User: The target is the RAP domain-containing protein from Emiliania huxleyi.

Target sequence: MQDTQVTISEFQRSVAVALAAVQHGFEEEHLEPRTGYSIDLALPSSRVAVEVDGPSHFLLPDGRGVRKPNGSTLLKRRLLAAAGWRVISVPFYEWDGFATAKERQTYLQGAVAPLLG

Starting antibody Fv, numbered sequentially along each chain: VH: QVQLKQSGPGLVAPSQSLSITCTVSGFSLTDRGVSWVRQPPGKGLEWLGVIKIRGYTYYNSALKSRLTISKDNSKSQVFLKMNSLQSEDTARYYCASQDTFSLTMDYWGQGTSVTVSA VL: DVLMTQSPLSLPVSLGDQASISCRSSQSLLYSKGINVLEWYLQKPGQSPKLLIYKASNRFSGVPNRFSGSGSGTDFTLKISRVEAEDLGVYYCFQTMELPLTFGGGTKLEIK

Predicted structure:
Amino acid sequence: MQDTQVTISEFQRSVAVALAAVQHGFEEEHLEPRTGYSIDLALPSSRVAVEVDGPSHFLLPDGRGVRKPNGSTLLKRRLLAAAGWRVISVPFYEWDGFATAKERQTYLQGAVAPLLG
Amino acid sequence: QVQLKQSGPGLVAPSQSLSITCTVSGFSLTDRGVSWVRQPPGKGLEWLGVIKIRGYTYYNSALKSRLTISKDNSKSQVFLKMNSLQSEDTARYYCASQDTFSLTMDYWGQGTSVTVSA
Amino acid sequence: DVLMTQSPLSLPVSLGDQASISCRSSQSLLYSKGINVLEWYLQKPGQSPKLLIYKASNRFSGVPNRFSGSGSGTDFTLKISRVEAEDLGVYYCFQTMELPLTFGGGTKLEIK
């Protein structure tokens, strides 16, 4: 429990720090009024939701370390989309895949920038 | 409790290959990456590379042509292979777990001493 | 490559002294406002390196508060407020901004 909760908190902070380096208009833990969900990192003016998906959002990994979203994660994405949000998922295993801080910034810029237009 | 235990040969002939196995416990290789670092006798640390959760690898460009990092998730083992060893490759070789979010090398193996001599 | 330069190479101290170790990078390590991707490791005699500080100023779990990191951009400092025998060894700075990831040359903290 403690390790998982600390990891999730540090994960969201890590993503927020990288997003702040490339985008300045986001809110953390934005309460979405139509669905009741808390959006991890929200760009409300563009209705872009950046969801930081830690280990508890996925089924157990296969032998290659690949994980599939669990049902509650998929439902949240569907309901946020139905409420007009464009949802970007940042899975912990993709966040792991970058070797440097600079690559993480580039990834977020590439994911978010096309949706701001 | 996170542990990394290393095995491999201590003495290697020039031009031969080095193979070191790092066996991890207290975490899954599907949840953390593993870095490799070496230290020649009396000298500083040199980062060699890393294998990530999904098996992506990154290498120090100076060694990339000779270096292969691989793993077996089911056996909790990470492998370092280095070809064409020379005397300058004499060093203590370490594996270390890499924190998924901070990218720090938070837990280290005991190291494997490798001597390259004729 | 990001060159990491440490000074001094050797730092003789008496127990109880304050110690200060410098690390300079050839490129900025400022990743986001207030966040620098600079780490400090200690290798005690005969042991593996151990993480002390990450993000320039954050102490890793279990690291005593007599250790403090500071600096931003290209200039970083590790301070030990009162040196104890268990603090002796070689200190390395390390950057994770660009590949290849690089260590400083090390600073040996030793009893004079």

Expert: Every structure and every effect on binding here is a computed prediction, not a measurement.

User: What is your verdict on heavy G33K + K52R + R54P with light L101T: help, hindrance or neither?

Expert: A large predicted hindrance. In the starting design, heavy K52 forms a salt bridge and a backbone hydrogen bond with target D96, and heavy R54 rests on target Y93. Heavy G33 and light L101 only graze the target. The variant has no reliable pose, and no single replacement can be blamed.

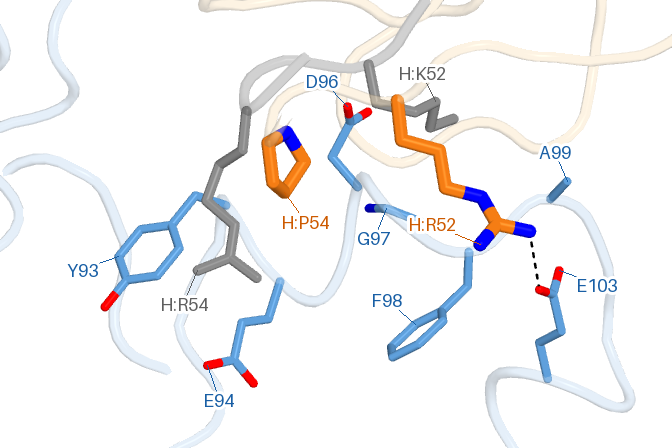
Heavy K52R + R54P near target Y93, D96 and G97, with old side chains gray, new ones orange and target residues blue. The close-ups each come from a single predicted structure, whose polar contacts are dashed; the text goes by what most predictions agree on, which may be fewer bonds.

User: How does heavy T30K affect affinity?

Expert: Predicted affinity decreases. Threonine in this CDR-H1 position fits against target P61 and G65, whereas lysine only brushes target R67. Hydrogen bonds to target G63, S14 and Q105 also disappear. A long, positive side chain may sit poorly beside that arginine.

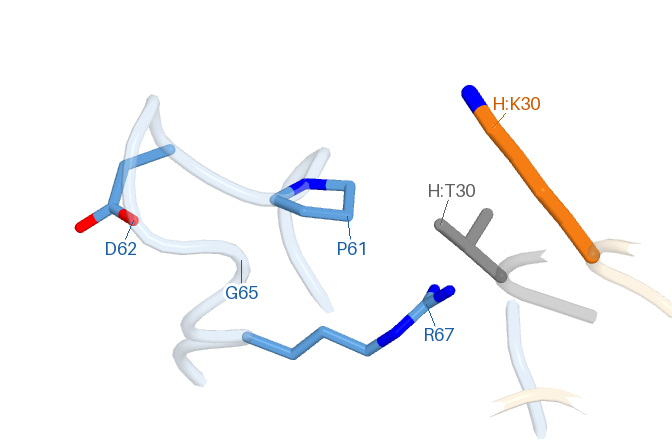
Heavy T30K with target P61, G65 and R67.

User: What would you anticipate from heavy Y58N + F101L with light S32M + L101N?

Expert: A steep predicted decline. The round removes two aromatic rings: heavy Y58, against target A99, and heavy F101, against target T7, F11 and F92. It also replaces light S32, which hydrogen-bonds to target V17. Lost aromatic packing is a plausible cause, but the new contacts are uncertain and the effects inseparable.

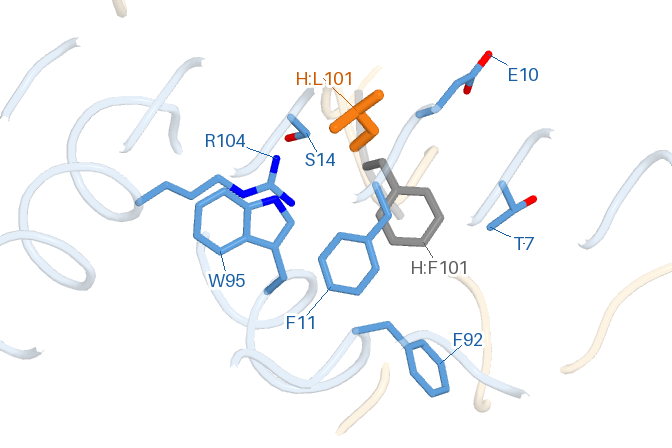
Heavy F101L, laid onto the earlier design's pose, with target T7, F11 and F92.

User: Does heavy D31E + Y58L with light V37F + T96I strengthen binding?

Expert: No, predicted binding weakens. Originally, heavy D31 pairs with target R67, heavy Y58 hydrogen-bonds to the backbone of target G97, and light V37 and T96 meet target A101. Leucine cannot make that side-chain bond, and bulkier residues might crowd A101, but no dependable pose emerges to check either idea.

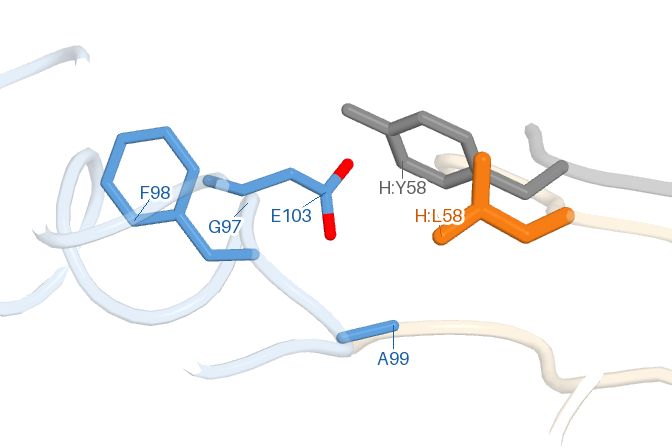
Heavy Y58L with target G97, A99 and E103.

User: Is heavy Y58F alone a help, a hindrance or neither?

Expert: A predicted hindrance. Phenylalanine keeps the ring that lies on target A99 but lacks the hydroxyl for bonding to target G97. Although its placement is uncertain, this suggests that the hydroxyl matters, consistent with the rounds containing asparagine or leucine here.

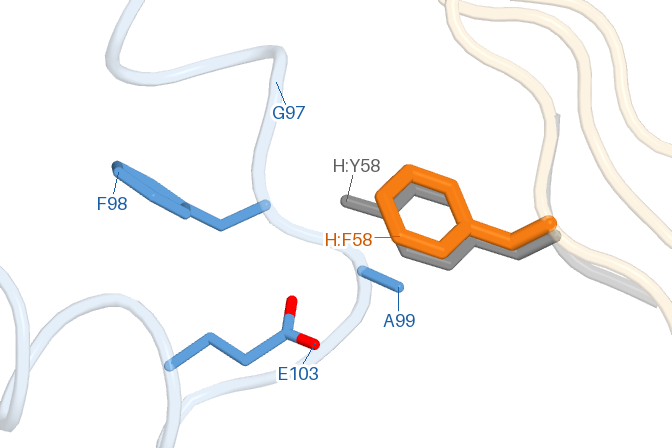
Heavy Y58F with target G97, F98 and A99.

User: What does light L99Y do to affinity?

Expert: Predicted affinity falls sharply. This CDR-L3 leucine nestles against target A99 and T100, and with tyrosine the complex cannot be placed with confidence. The larger, rigid ring may not fit against that loop.

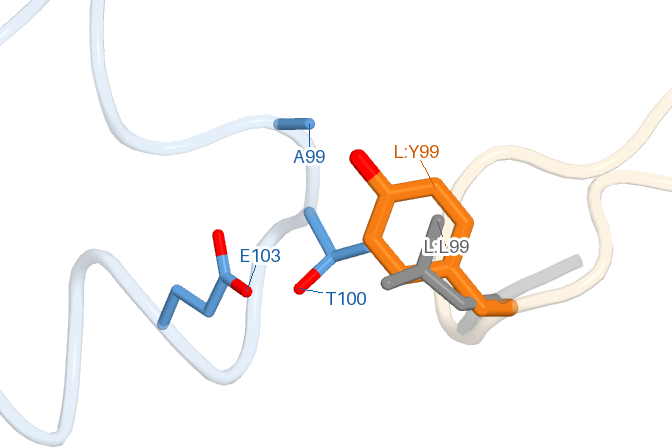
Light L99Y with target A99, T100 and E103.

User: What outcome would you expect from heavy F101D?

Expert: A large decline in predicted binding. The CDR-H3 phenylalanine lies against target T7, F11 and F92, while its backbone bonds to target S14 and R104. Aspartate yields no trustworthy pose, probably because it puts a small, charged group into an aromatic patch.

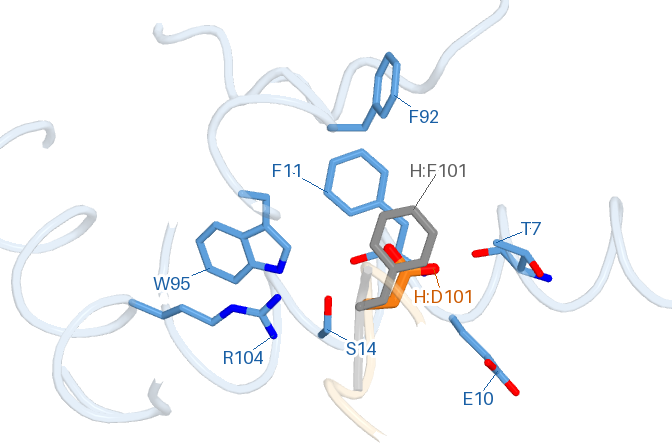
Heavy F101D with target F11, S14, F92 and R104.

User: Does light S32M alone strengthen binding?

Expert: No, predicted binding stays about the same. Methionine gives up serine's hydrogen bond to the backbone of target V17 but lies along both V17 and A21. Elsewhere, contacts form with target F98 and lapse at T100 and A101. The gains and losses seem to balance, and the working design is still the starting one.

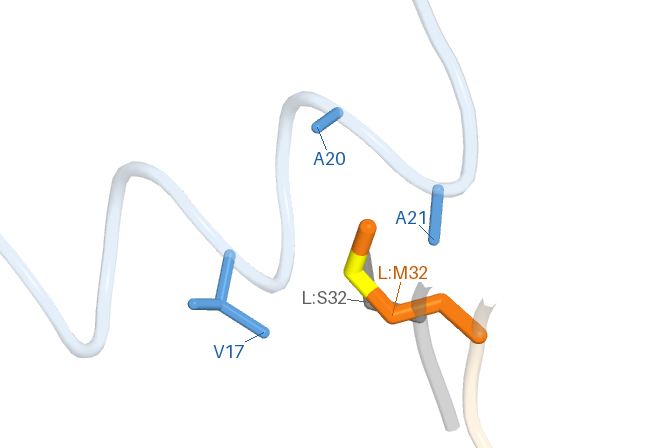
Light S32M with target V17, A20 and A21.

User: What is your verdict on light L101D?

Expert: A predicted hindrance. This CDR-L3 leucine only skims target A99 and T100, and aspartate makes no lasting contact. However, light V37 and T96 both lose hold of target A101. The leucine may support the surrounding loops in a way that a charged residue cannot.

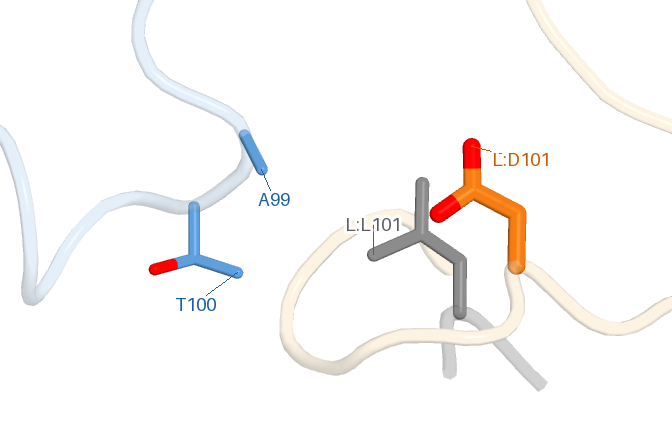
Light L101D with target A99 and T100.

User: How does light Y31P affect affinity?

Expert: Predicted affinity decreases. The CDR-L1 tyrosine spans target V17, A18, A101 and Q105. Proline retains the A101 contact and a backbone bond to Q105 but leaves the helix bearing V17 and A18. Losing that contact, or constraining the loop, may outweigh gains elsewhere, including a salt bridge from light K55 to target E10.

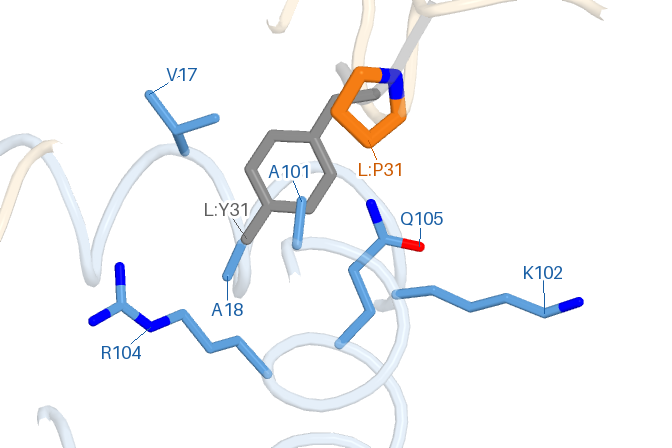
Light Y31P with target V17, A18, A101 and Q105.

User: What would you anticipate from heavy Y56N?

Expert: A predicted improvement. The CDR-H2 tyrosine hardly reaches target G97, while asparagine hydrogen-bonds to its backbone. A short amide seems well suited to the exposed backbone of a glycine, even though contacts with target P61 and G63 are lost. Heavy Y56N enters the working design.

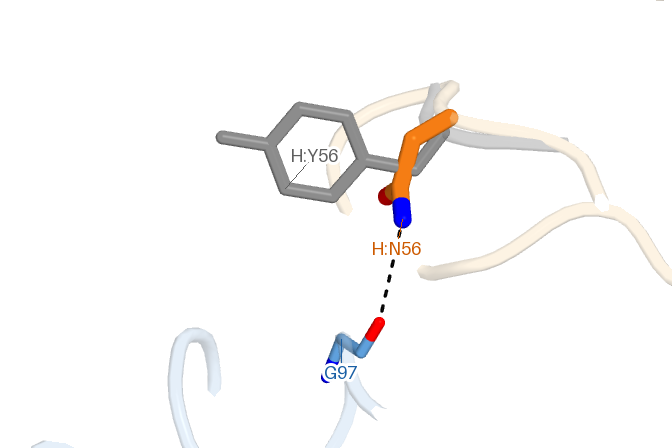
Heavy Y56N with target G97.

User: Does light Y31V strengthen binding?

Expert: Yes, the prediction is stronger binding, and the replacement is kept. Valine touches only target V17, so its own contacts do not explain the gain. Unlike proline, it preserves that hydrophobic contact, and its small size may let the interface resettle. Heavy Y58 now packs against and hydrogen-bonds to target E103, and light S32 reaches target A20, although a few other contacts fade.

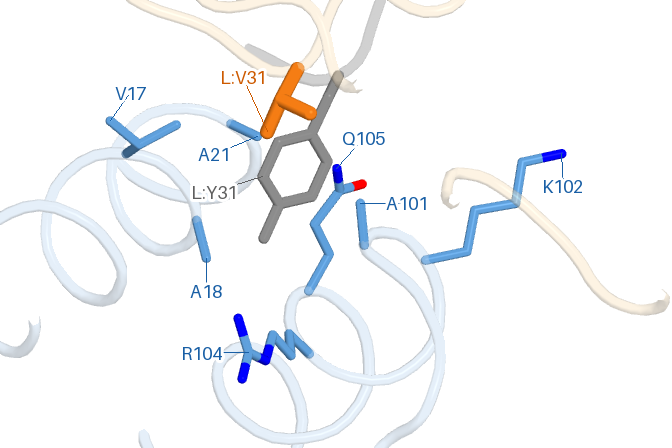
Light Y31V with target V17, A18, A101 and Q105.

User: Is heavy R54I + N56R with light V31L + E98D a help, a hindrance or neither?

Expert: Neither, by prediction. Heavy I54 stays on target Y93 but drops the salt bridge that arginine makes with target E94 in the working design. Heavy R56 loses the bond to target G97. Meanwhile, light L31 adds target A101 to its V17 contact, and light D98 packs against target K102 while keeping their salt bridge. These effects may cancel, and none of the replacements is kept.

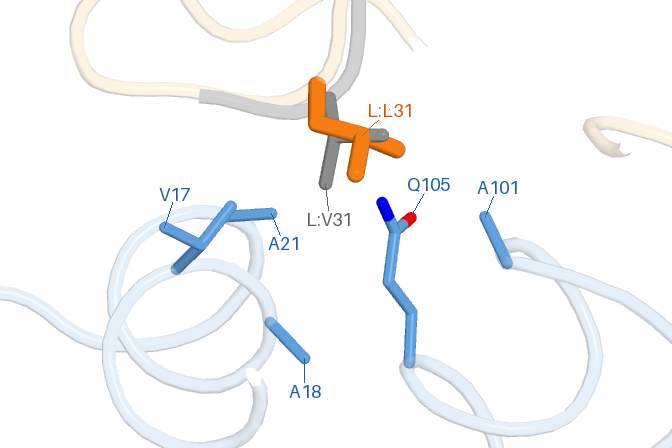
Light V31L with target V17 and A101.

User: What does heavy R54M do to affinity?

Expert: It has no discernible effect on predicted affinity. Methionine keeps the contact with target Y93 and trades the salt bridge to target E94 for packing against target G65 and V66. The exchange appears even, so the working design retains arginine.

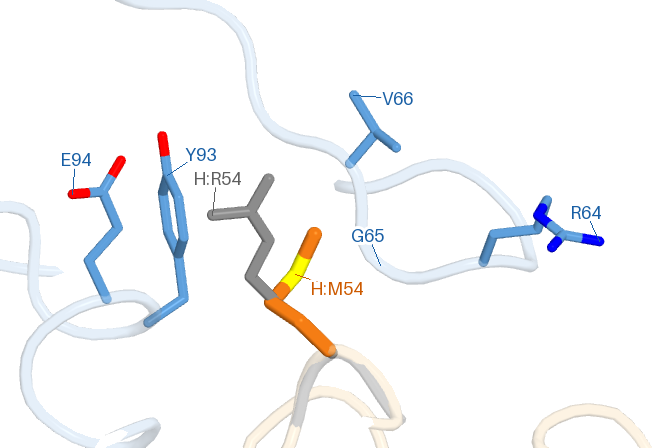
Heavy R54M with target G65, V66, Y93 and E94.

User: What would you expect from heavy R54M + S102N with light I35V + E98D?

Expert: A predicted improvement, and all are kept. Heavy M54 again trades target E94 for G65 and V66. Heavy N102 grazes target E10, where serine had no stable contact. Light V35 stays on target V17, and light D98 adds packing to the salt bridge with target K102. Since heavy R54M alone is neutral, the gain presumably involves the other replacements, but none can be singled out.

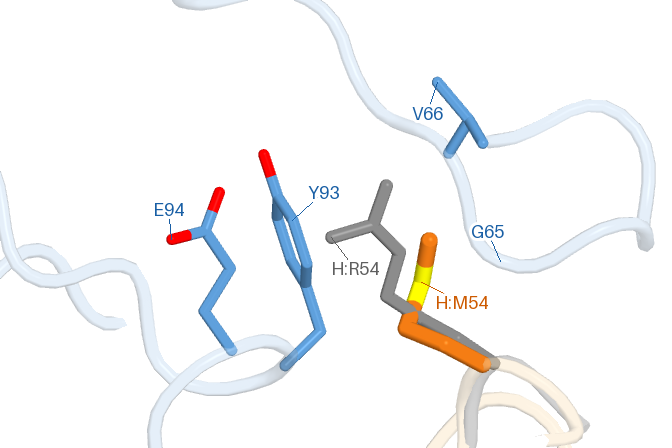
Heavy R54M with target G65, V66, Y93 and E94.

User: Which design is best overall?

Expert: The one carrying heavy R54M + Y56N + S102N and light Y31V + I35V + E98D. Its predicted binding is far better than the starting design's, and its interface is modelled with confidence.

Its sequence: VH: QVQLKQSGPGLVAPSQSLSITCTVSGFSLTDRGVSWVRQPPGKGLEWLGVIKIMGNTYYNSALKSRLTISKDNSKSQVFLKMNSLQSEDTARYYCASQDTFNLTMDYWGQGTSVTVSA VL: DVLMTQSPLSLPVSLGDQASISCRSSQSLLVSKGVNVLEWYLQKPGQSPKLLIYKASNRFSGVPNRFSGSGSGTDFTLKISRVEAEDLGVYYCFQTMDLPLTFGGGTKLEIK

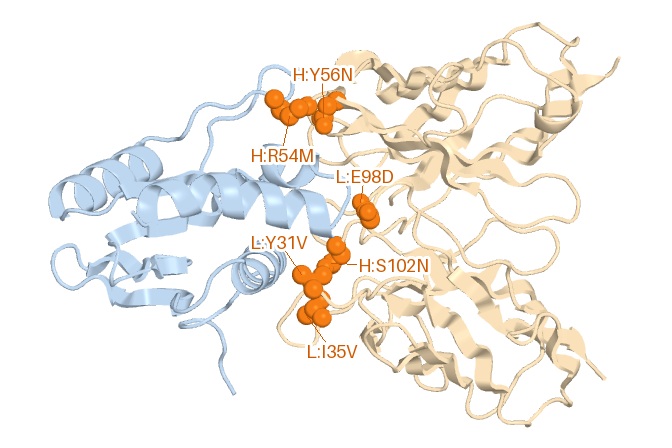
The whole final complex, with the target pale blue, the binder pale orange and side chains that differ from the start as orange spheres.

User: What does this target want from a binder?

Expert: The predictions favor an aromatic ring at heavy 101 against target F11 and F92, and hydrogen-bond donors for the backbone of target G97: asparagine at heavy 56 and tyrosine at heavy 58, which also reaches target E103. They favor compact hydrophobic residues at light 31 and 35 against target V17, and leucine at light 99 beside target T100.

The best model also pairs heavy D31 with target R67, light K55 with target E10, and light D98 with target K102, while heavy K52 and I53 hold target D96. These positions are not tested individually. Heavy 54, against target Y93, accepts arginine or methionine, and light 32 accepts serine or methionine.

The predictions argue against aspartate at position 101 of either chain, lysine at heavy 30, proline at light 31, tyrosine at light 99, and removing the hydroxyl of heavy Y58.